# Mutational analysis of a minibinder against a Nocardia DUF6879 family protein

The target is a DUF6879 family protein from Nocardia.

Target sequence: MLLRLNDEPDLWESLFAECEHEAFHLETLDAYSVASESEPLRRFLAGEPADNTWFDPWRSLVRHTTGRGVAIRRVRVLTEPVSDYHRWILTLNLESIEAGEDIRYLPRHNAGEPPLTEDFWLLDGSRVAFHARDTATRGRGVVITEDPGLVGYCVEQRNRVWKLATPFSEYVEHIA

Starting binder sequence: MALKLEVGEYKNIEVAVDEDGFLMAIVSKSEGLPPVAIISIDLKTGKSEIRFLPGNEKEFKEKAEELVKKIVEEVKKRL

Backbone model:
Amino acid sequence: MLLRLNDEPDLWESLFAECEHEAFHLETLDAYSVASESEPLRRFLAGEPADNTWFDPWRSLVRHTTGRGVAIRRVRVLTEPVSDYHRWILTLNLESIEAGEDIRYLPRHNAGEPPLTEDFWLLDGSRVAFHARDTATRGRGVVITEDPGLVGYCVEQRNRVWKLATPFSEYVEHIA
Amino acid sequence: MALKLEVGEYKNIEVAVDEDGFLMAIVSKSEGLPPVAIISIDLKTGKSEIRFLPGNEKEFKEKAEELVKKIVEEVKKRL
Repeated sequence: MLLRLNDEPDLWESLFAECEHEAFHLETLDAYSVASESEPLRRFLAGEPADNTWFDPWRSLVRHTTGRGVAIRRVRVLTEPVSDYHRWILTLNLESIEAGEDIRYLPRHNAGEPPLTEDFWLLDGSRVAFHARDTATRGRGVVITEDPGLVGYCVEQRNRVWKLATPFSEYVEHIA
Repeated sequence: MALKLEVGEYKNIEVAVDEDGFLMAIVSKSEGLPPVAIISIDLKTGKSEIRFLPGNEKEFKEKAEELVKKIVEEVKKRL
């Protein structure tokens, strides 16, 4: 069991560098409190042109990782009707998809049982990173574990939600 | 800061605290067993958030508030 705090500037670079096959992310909240997203979200809601240069470090990490042949896959669970946050996120997802990320959407009413209440990264089907937050939406670090019970649970949730989730382009057409 | 605590039946509590007083604790019944909960505590405000890992919410929820208080007490002794 390993605690890694968000004061480590290379956290995600090091985690992805260790991946050989897949990094899978489940996101279950309708909104997140991320400081770097505050101004881009405001611009979107005001109808102003996007300036996504703040997103370049993530886009580069995704491109580098997928360029090594490692899949980066994401499921976003959301409550319909789609929130303003997620309407903005859908526009940002185009940047991630162009960098090689595979993103799917799952309406919460389609998620079934058990309820999806935990965000996690599943790395190579063998390590899990759970976000630790000091509020419901603000992350302060990750817990990394290879515990077989917790990994097995996350593998089962990934397999279930990936099958249930709708690919990005199909989802955007659905809500249009 | 990092430390290891025992509180009642929870014999393996791994704790990290950052410079801003944000505390994370991983709670297990014993070393080598899977964790039952992840606890985040803001020492400045006293606010906490508890994430119950699979199969543990019913048993752990009733004990969680007391456990948070004891973790905070033990960490403050070492600051």

All structures and binding effects described here are inferred by computation, and none has been measured.

## Round 1: F22L+E49Q

F22L+E49Q is predicted to be neutral. Binder F22, a strand residue, rests against target R133, D134 and R140, whereas the smaller leucine only grazes A132, R133 and R140. Binder position 49 stays marginal near target R133 and T135. The lost packing has no evident cost in this pair, and the starting design remains the incumbent.

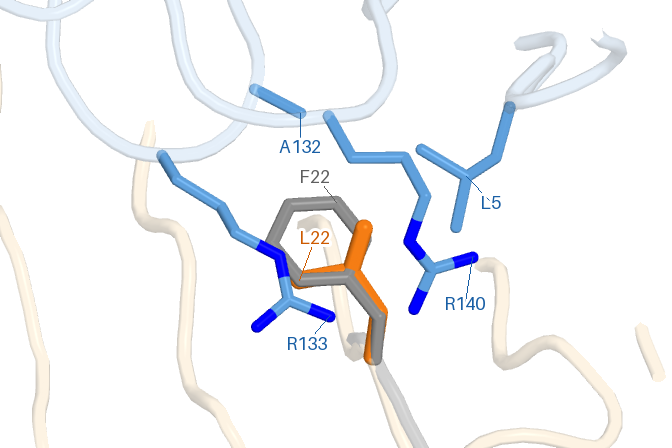
F22L near target L5, A132, R133 and R140, with the old binder overlaid on the new pose (old side chain gray, new orange, target residues blue). Each close-up shows one of several predicted models, with close polar atoms joined by dashes; some don't hold up in repeat predictions, and the text doesn't count them.

## Round 2: K47E

K47E makes no appreciable difference in silico. The lysine, on binder strand 5, has no persistent target contact; glutamate packs against target T135 and hydrogen-bonds to it. Binder D42 also gains a salt bridge to target R140. These polar gains may merely offset the cost of shedding water, and the mutation is not retained.

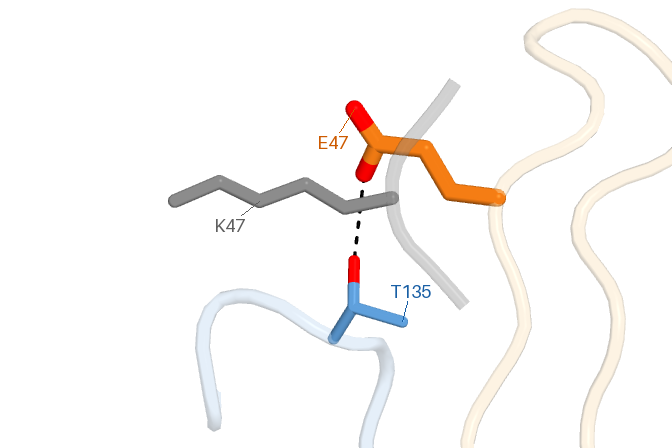
K47E beside target T135.

## Round 3: L53F

L53F is computed to be favorable and becomes the incumbent. Leucine in this binder loop makes no lasting contact, but phenylalanine reaches the helical target residues L150 and Y153. The larger ring plausibly covers nonpolar surface that leucine cannot. Elsewhere, binder N12 gains a hydrogen bond to target D147, while binder F22 loses its packing on target R133.

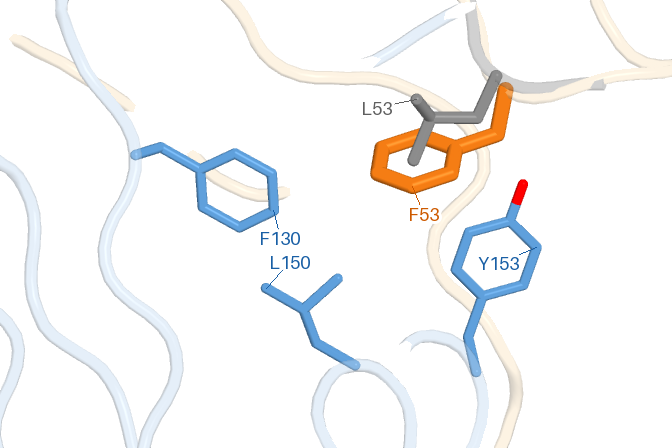
L53F near target F130, L150 and Y153, with the old binder overlaid on the new pose.

## Round 4: V15M+G32Q

V15M+G32Q underperforms in silico and is discarded. Binder V15 has no stable contact, and methionine only brushes target M1. In a binder loop, G32Q trades a faint contact with target G149 for one with P148. Binder F53 loses target L150, although binder D20 and F22 gain contacts. Replacing a flexible glycine could strain the loop, but the two mutations cannot be separated.

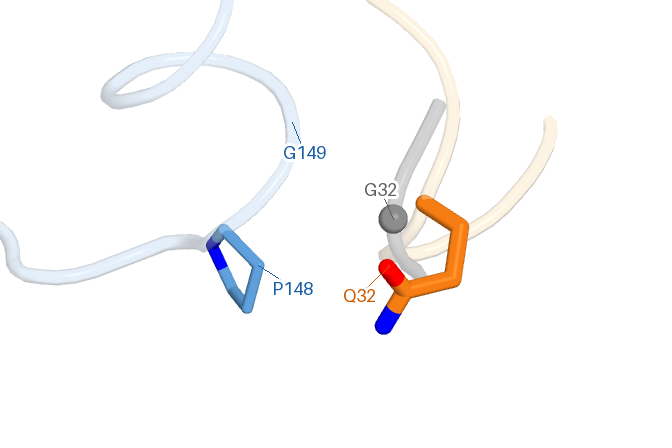
G32Q near target P148 and G149.

## Round 5: E14L+R51Q

E14L+R51Q is predicted to be beneficial, and both mutations enter the incumbent. On binder strand 2, E14 hydrogen-bonds to target T145 but lies near the like-charged D147; leucine instead packs against target L3 and D147. On strand 5, R51Q keeps its packing on target E118, giving up both the salt bridge to it and an unfavorable proximity to R133. Binder I26 gains packing on target L3 and F130. Charge relief and added nonpolar contact may both contribute, though neither mutation is isolated.

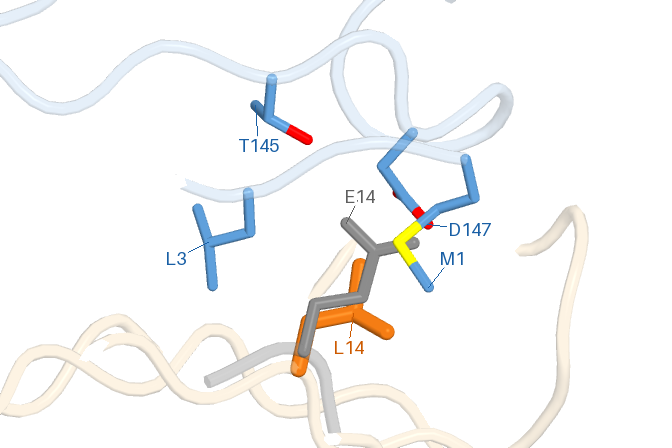
E14L among target M1, L3, T145 and D147.

## Round 6: A2S+Q51R

A2S+Q51R outperforms the incumbent in silico and replaces it. On the binder's first strand, A2 only skims target L3, while serine packs against target L2 and hydrogen-bonds to the L3 backbone. Binder R51 returns and restores the salt bridge to target E118. These gains apparently outweigh the packing lost by binder I26 on target T145 and binder P54 on target P115. The reversal suggests that E14L drove the previous improvement.

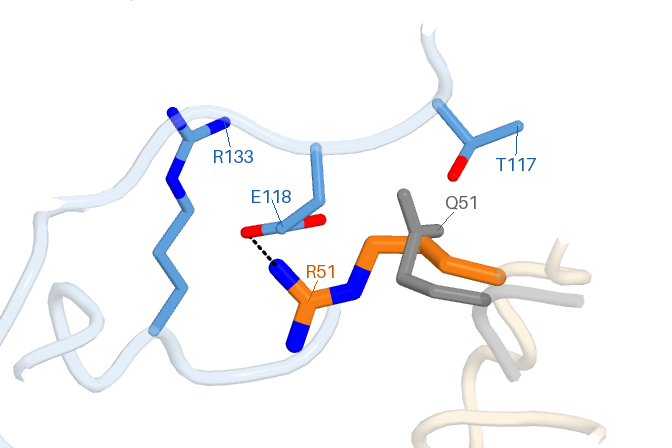
Q51R near target T117, E118 and R133.

## Round 7: S2W+L14A

S2W+L14A is predicted to be strongly deleterious and is rejected. Tryptophan forfeits the serine's hydrogen bond to target L3 and has only glancing contact with target M1 and L2. Alanine is too short to keep the leucine's packing on target L3 and D147. Both mutations thus loosen contact with the target's N-terminus, a likely source of the penalty. Binder F22 also loses target R133 and D134.

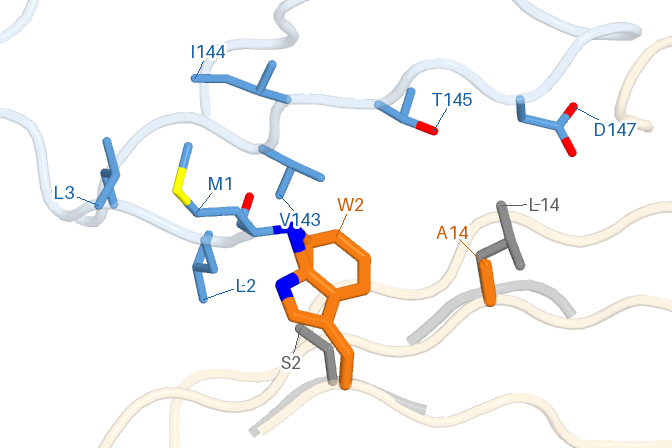
S2W+L14A near target M1, L2, L3, V143, T145 and D147.

## Round 8: I26H

I26H is computed to be highly unfavorable, so isoleucine stays. On binder strand 3, I26 packs against target L3 and F130. Histidine keeps F130 and reaches target M1, V143 and L150, but loses L3, and binder S2 loses its packing on target L2. Despite the broader contact, a polar imidazole is probably ill suited to such hydrophobic surroundings.

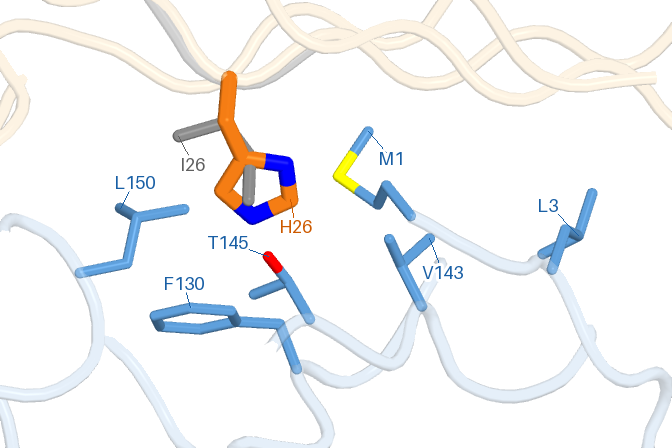
I26H among target M1, L3, F130, V143, T145 and L150.

## Round 9: A16W+L33N

For A16W+L33N, the predicted effect is neutral, leaving the incumbent unchanged. Binder A16, on strand 2, contacts target L3, and tryptophan extends this to R4, L5, V143 and T145. Binder loop position 33 remains peripheral near target G149. Meanwhile, binder S2 loses target L2, binder F53 exchanges target L150 for E118, and binder E31 approaches the like-charged target D147. The large ring appears to fit, but its added packing may be canceled by these shifts.

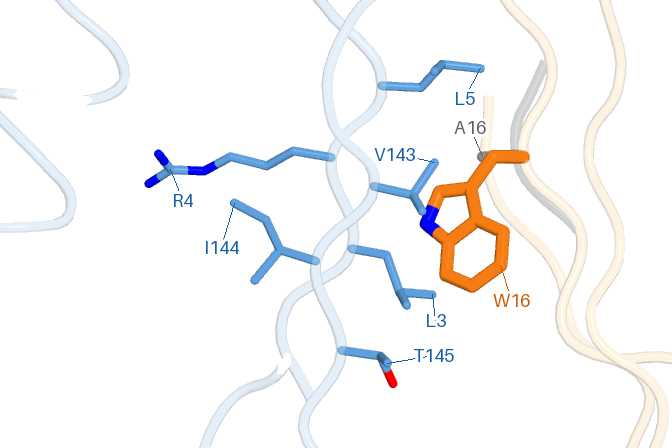
A16W near target L3, R4, L5, V143 and T145.

## Round 10: V15L+F22Q

V15L+F22Q is computed to be unfavorable and is dropped. Binder position 15 loses a faint contact with target L3. Binder F22 packs on target A132, R133, D134 and R140, whereas glutamine only brushes D134, T135 and R140. Since leucine also packed weakly here without a net penalty in round 1, the cost may lie in glutamine's polarity or in V15L.

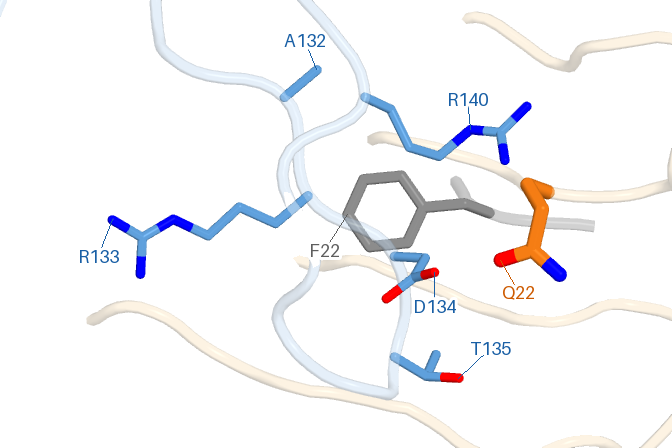
F22Q near target A132, R133, D134, T135 and R140.

## Round 11: L33V+P35R

L33V+P35R underperforms by a wide margin in silico, and the incumbent stands. Valine loses the slight contact of binder L33 with target G149. In the same binder loop, P35 rests on target L150; arginine keeps that contact, packs on G149 and hydrogen-bonds to its backbone. Binder F53 loses target L150, and binder D18 nears the like-charged target D7. Losing proline's rigidity and placing a charge against nonpolar surface are possible costs, although L33V may contribute.

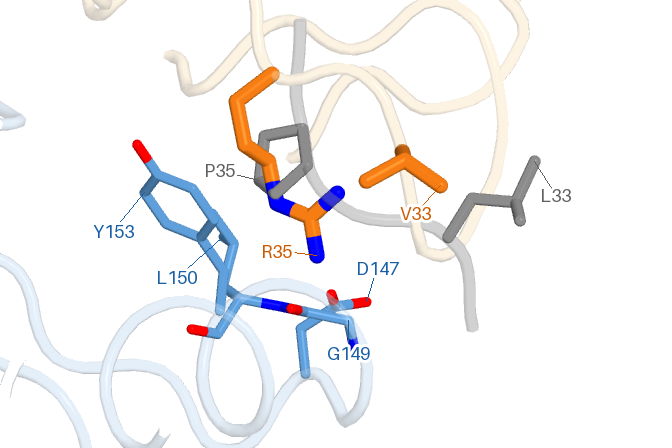
L33V+P35R near target D147, G149, L150 and Y153.

## Round 12: F53Y

Prediction marks F53Y as severely deleterious, and phenylalanine is kept. Binder F53 packs on target L150 and Y153, while tyrosine retains Y153 but exchanges L150 for L116. The added hydroxyl may be hard to accommodate on this nonpolar patch, displacing the ring.

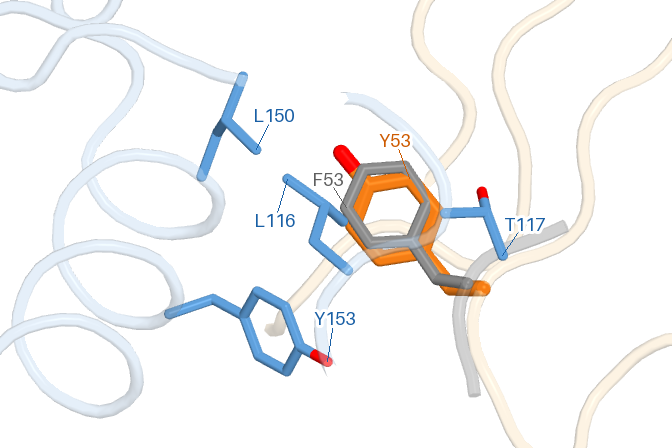
F53Y near target L116, T117, L150 and Y153.

## Round 13: K47Y

K47Y is predicted to be deleterious and is not adopted. Tyrosine packs on target T135, which the binder's lysine only grazes. Farther away, binder P35 gains target Y153 and binder F53 loses target L150. These contacts do not clearly explain the result, but as in round 2, engaging T135 brings no computed benefit.

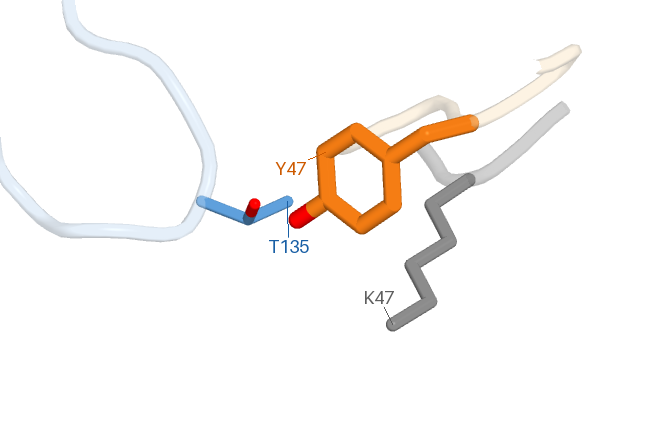
K47Y beside target T135.

## Round 14: L14E+D18E

The computed effect of L14E+D18E is strongly unfavorable, and neither mutation is kept. Binder E14 abandons the leucine's packing on target L3 and D147, touches L2 instead, and again brings negative charge near D147. Farther along strand 2, binder D18 packs on target L5 and forms a salt bridge with R140; the longer glutamate loses both, merely skimming R140. Either mutation could account for the decline.

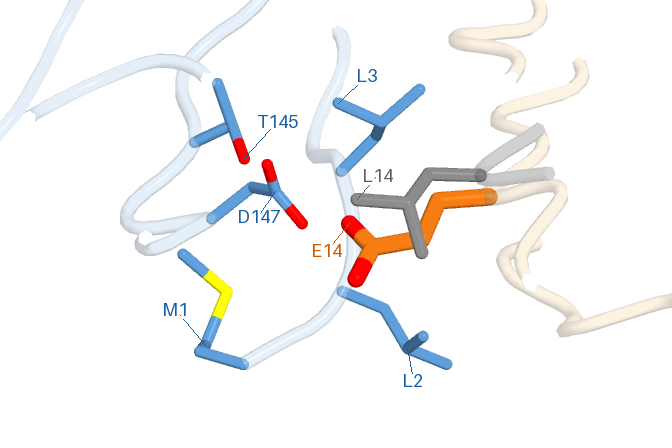
L14E among target M1, L2, L3, T145 and D147.

## Round 15: F52L

F52L outperforms in silico and becomes the incumbent. Both side chains, on binder strand 5, have only marginal contact with target T117, so the effect is probably indirect. Binder R51 gains a hydrogen bond to the target H131 backbone, and binder P35 gains packing on target Y153. The improvement comes even though binder D18 approaches the like-charged target D7 and binder F53 loses target L150, so that particular contact seems dispensable.

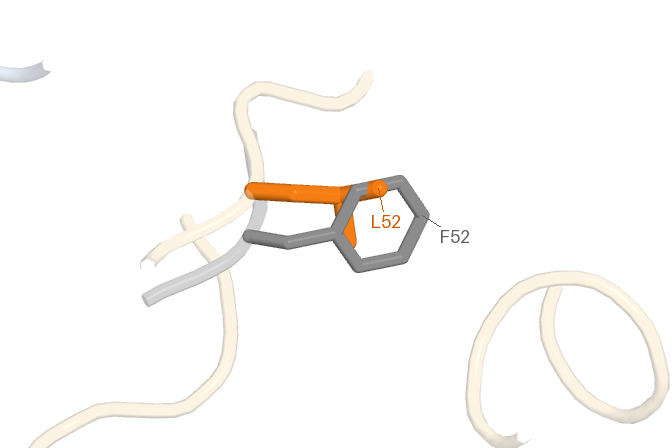
Close-up of F52L, with no target residue near enough to be drawn.

## Final design

The best design overall carries A2S+E14L+F52L+L53F. It far outperforms the starting design in silico, and its interface is predicted with confidence.

Final binder sequence: MSLKLEVGEYKNILVAVDEDGFLMAIVSKSEGLPPVAIISIDLKTGKSEIRLFPGNEKEFKEKAEELVKKIVEEVKKRL

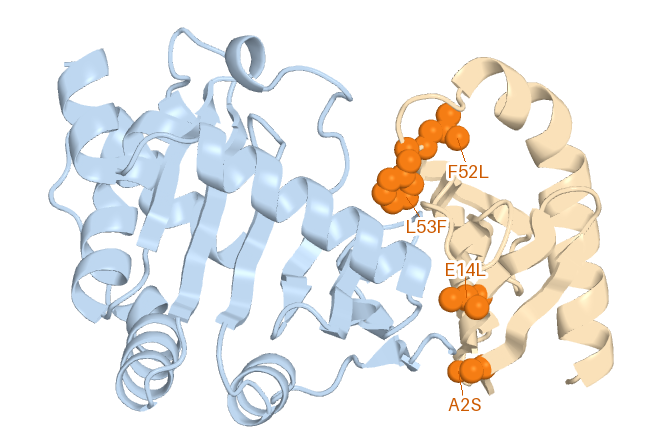
The final complex, with the target pale blue, the binder pale orange and side chains that differ from the start shown as orange spheres.

## What the predictions favor

The predictions favor nonpolar binder side chains across the target's hydrophobic surface: L14 against target M1, L3 and D147, I26 against L3, F130 and L150, and F53 against E118, F130 and Y153. Binder P35 covers target L150 and Y153, while F22 lies on target L5, R133, D134 and R140. Binder M24 and I38 add packing but are untested. At binder position 52, leucine is preferred to phenylalanine.

The favored polar contacts join binder S2 to the target L3 backbone, D18 and D20 to target R140, and R51 to target E118 and the H131 backbone, although none is tested alone.

The clearest predicted liabilities are histidine at binder position 26 and tyrosine at 53, with a smaller penalty for tyrosine at 47. Evidence from paired mutations also argues against glutamate or alanine at 14, tryptophan at 2, glutamate at 18, glutamine at 22 and arginine at 35. Extra contact alone brings no reliable computed gain; side chains that match the polarity and available space of each site fare best.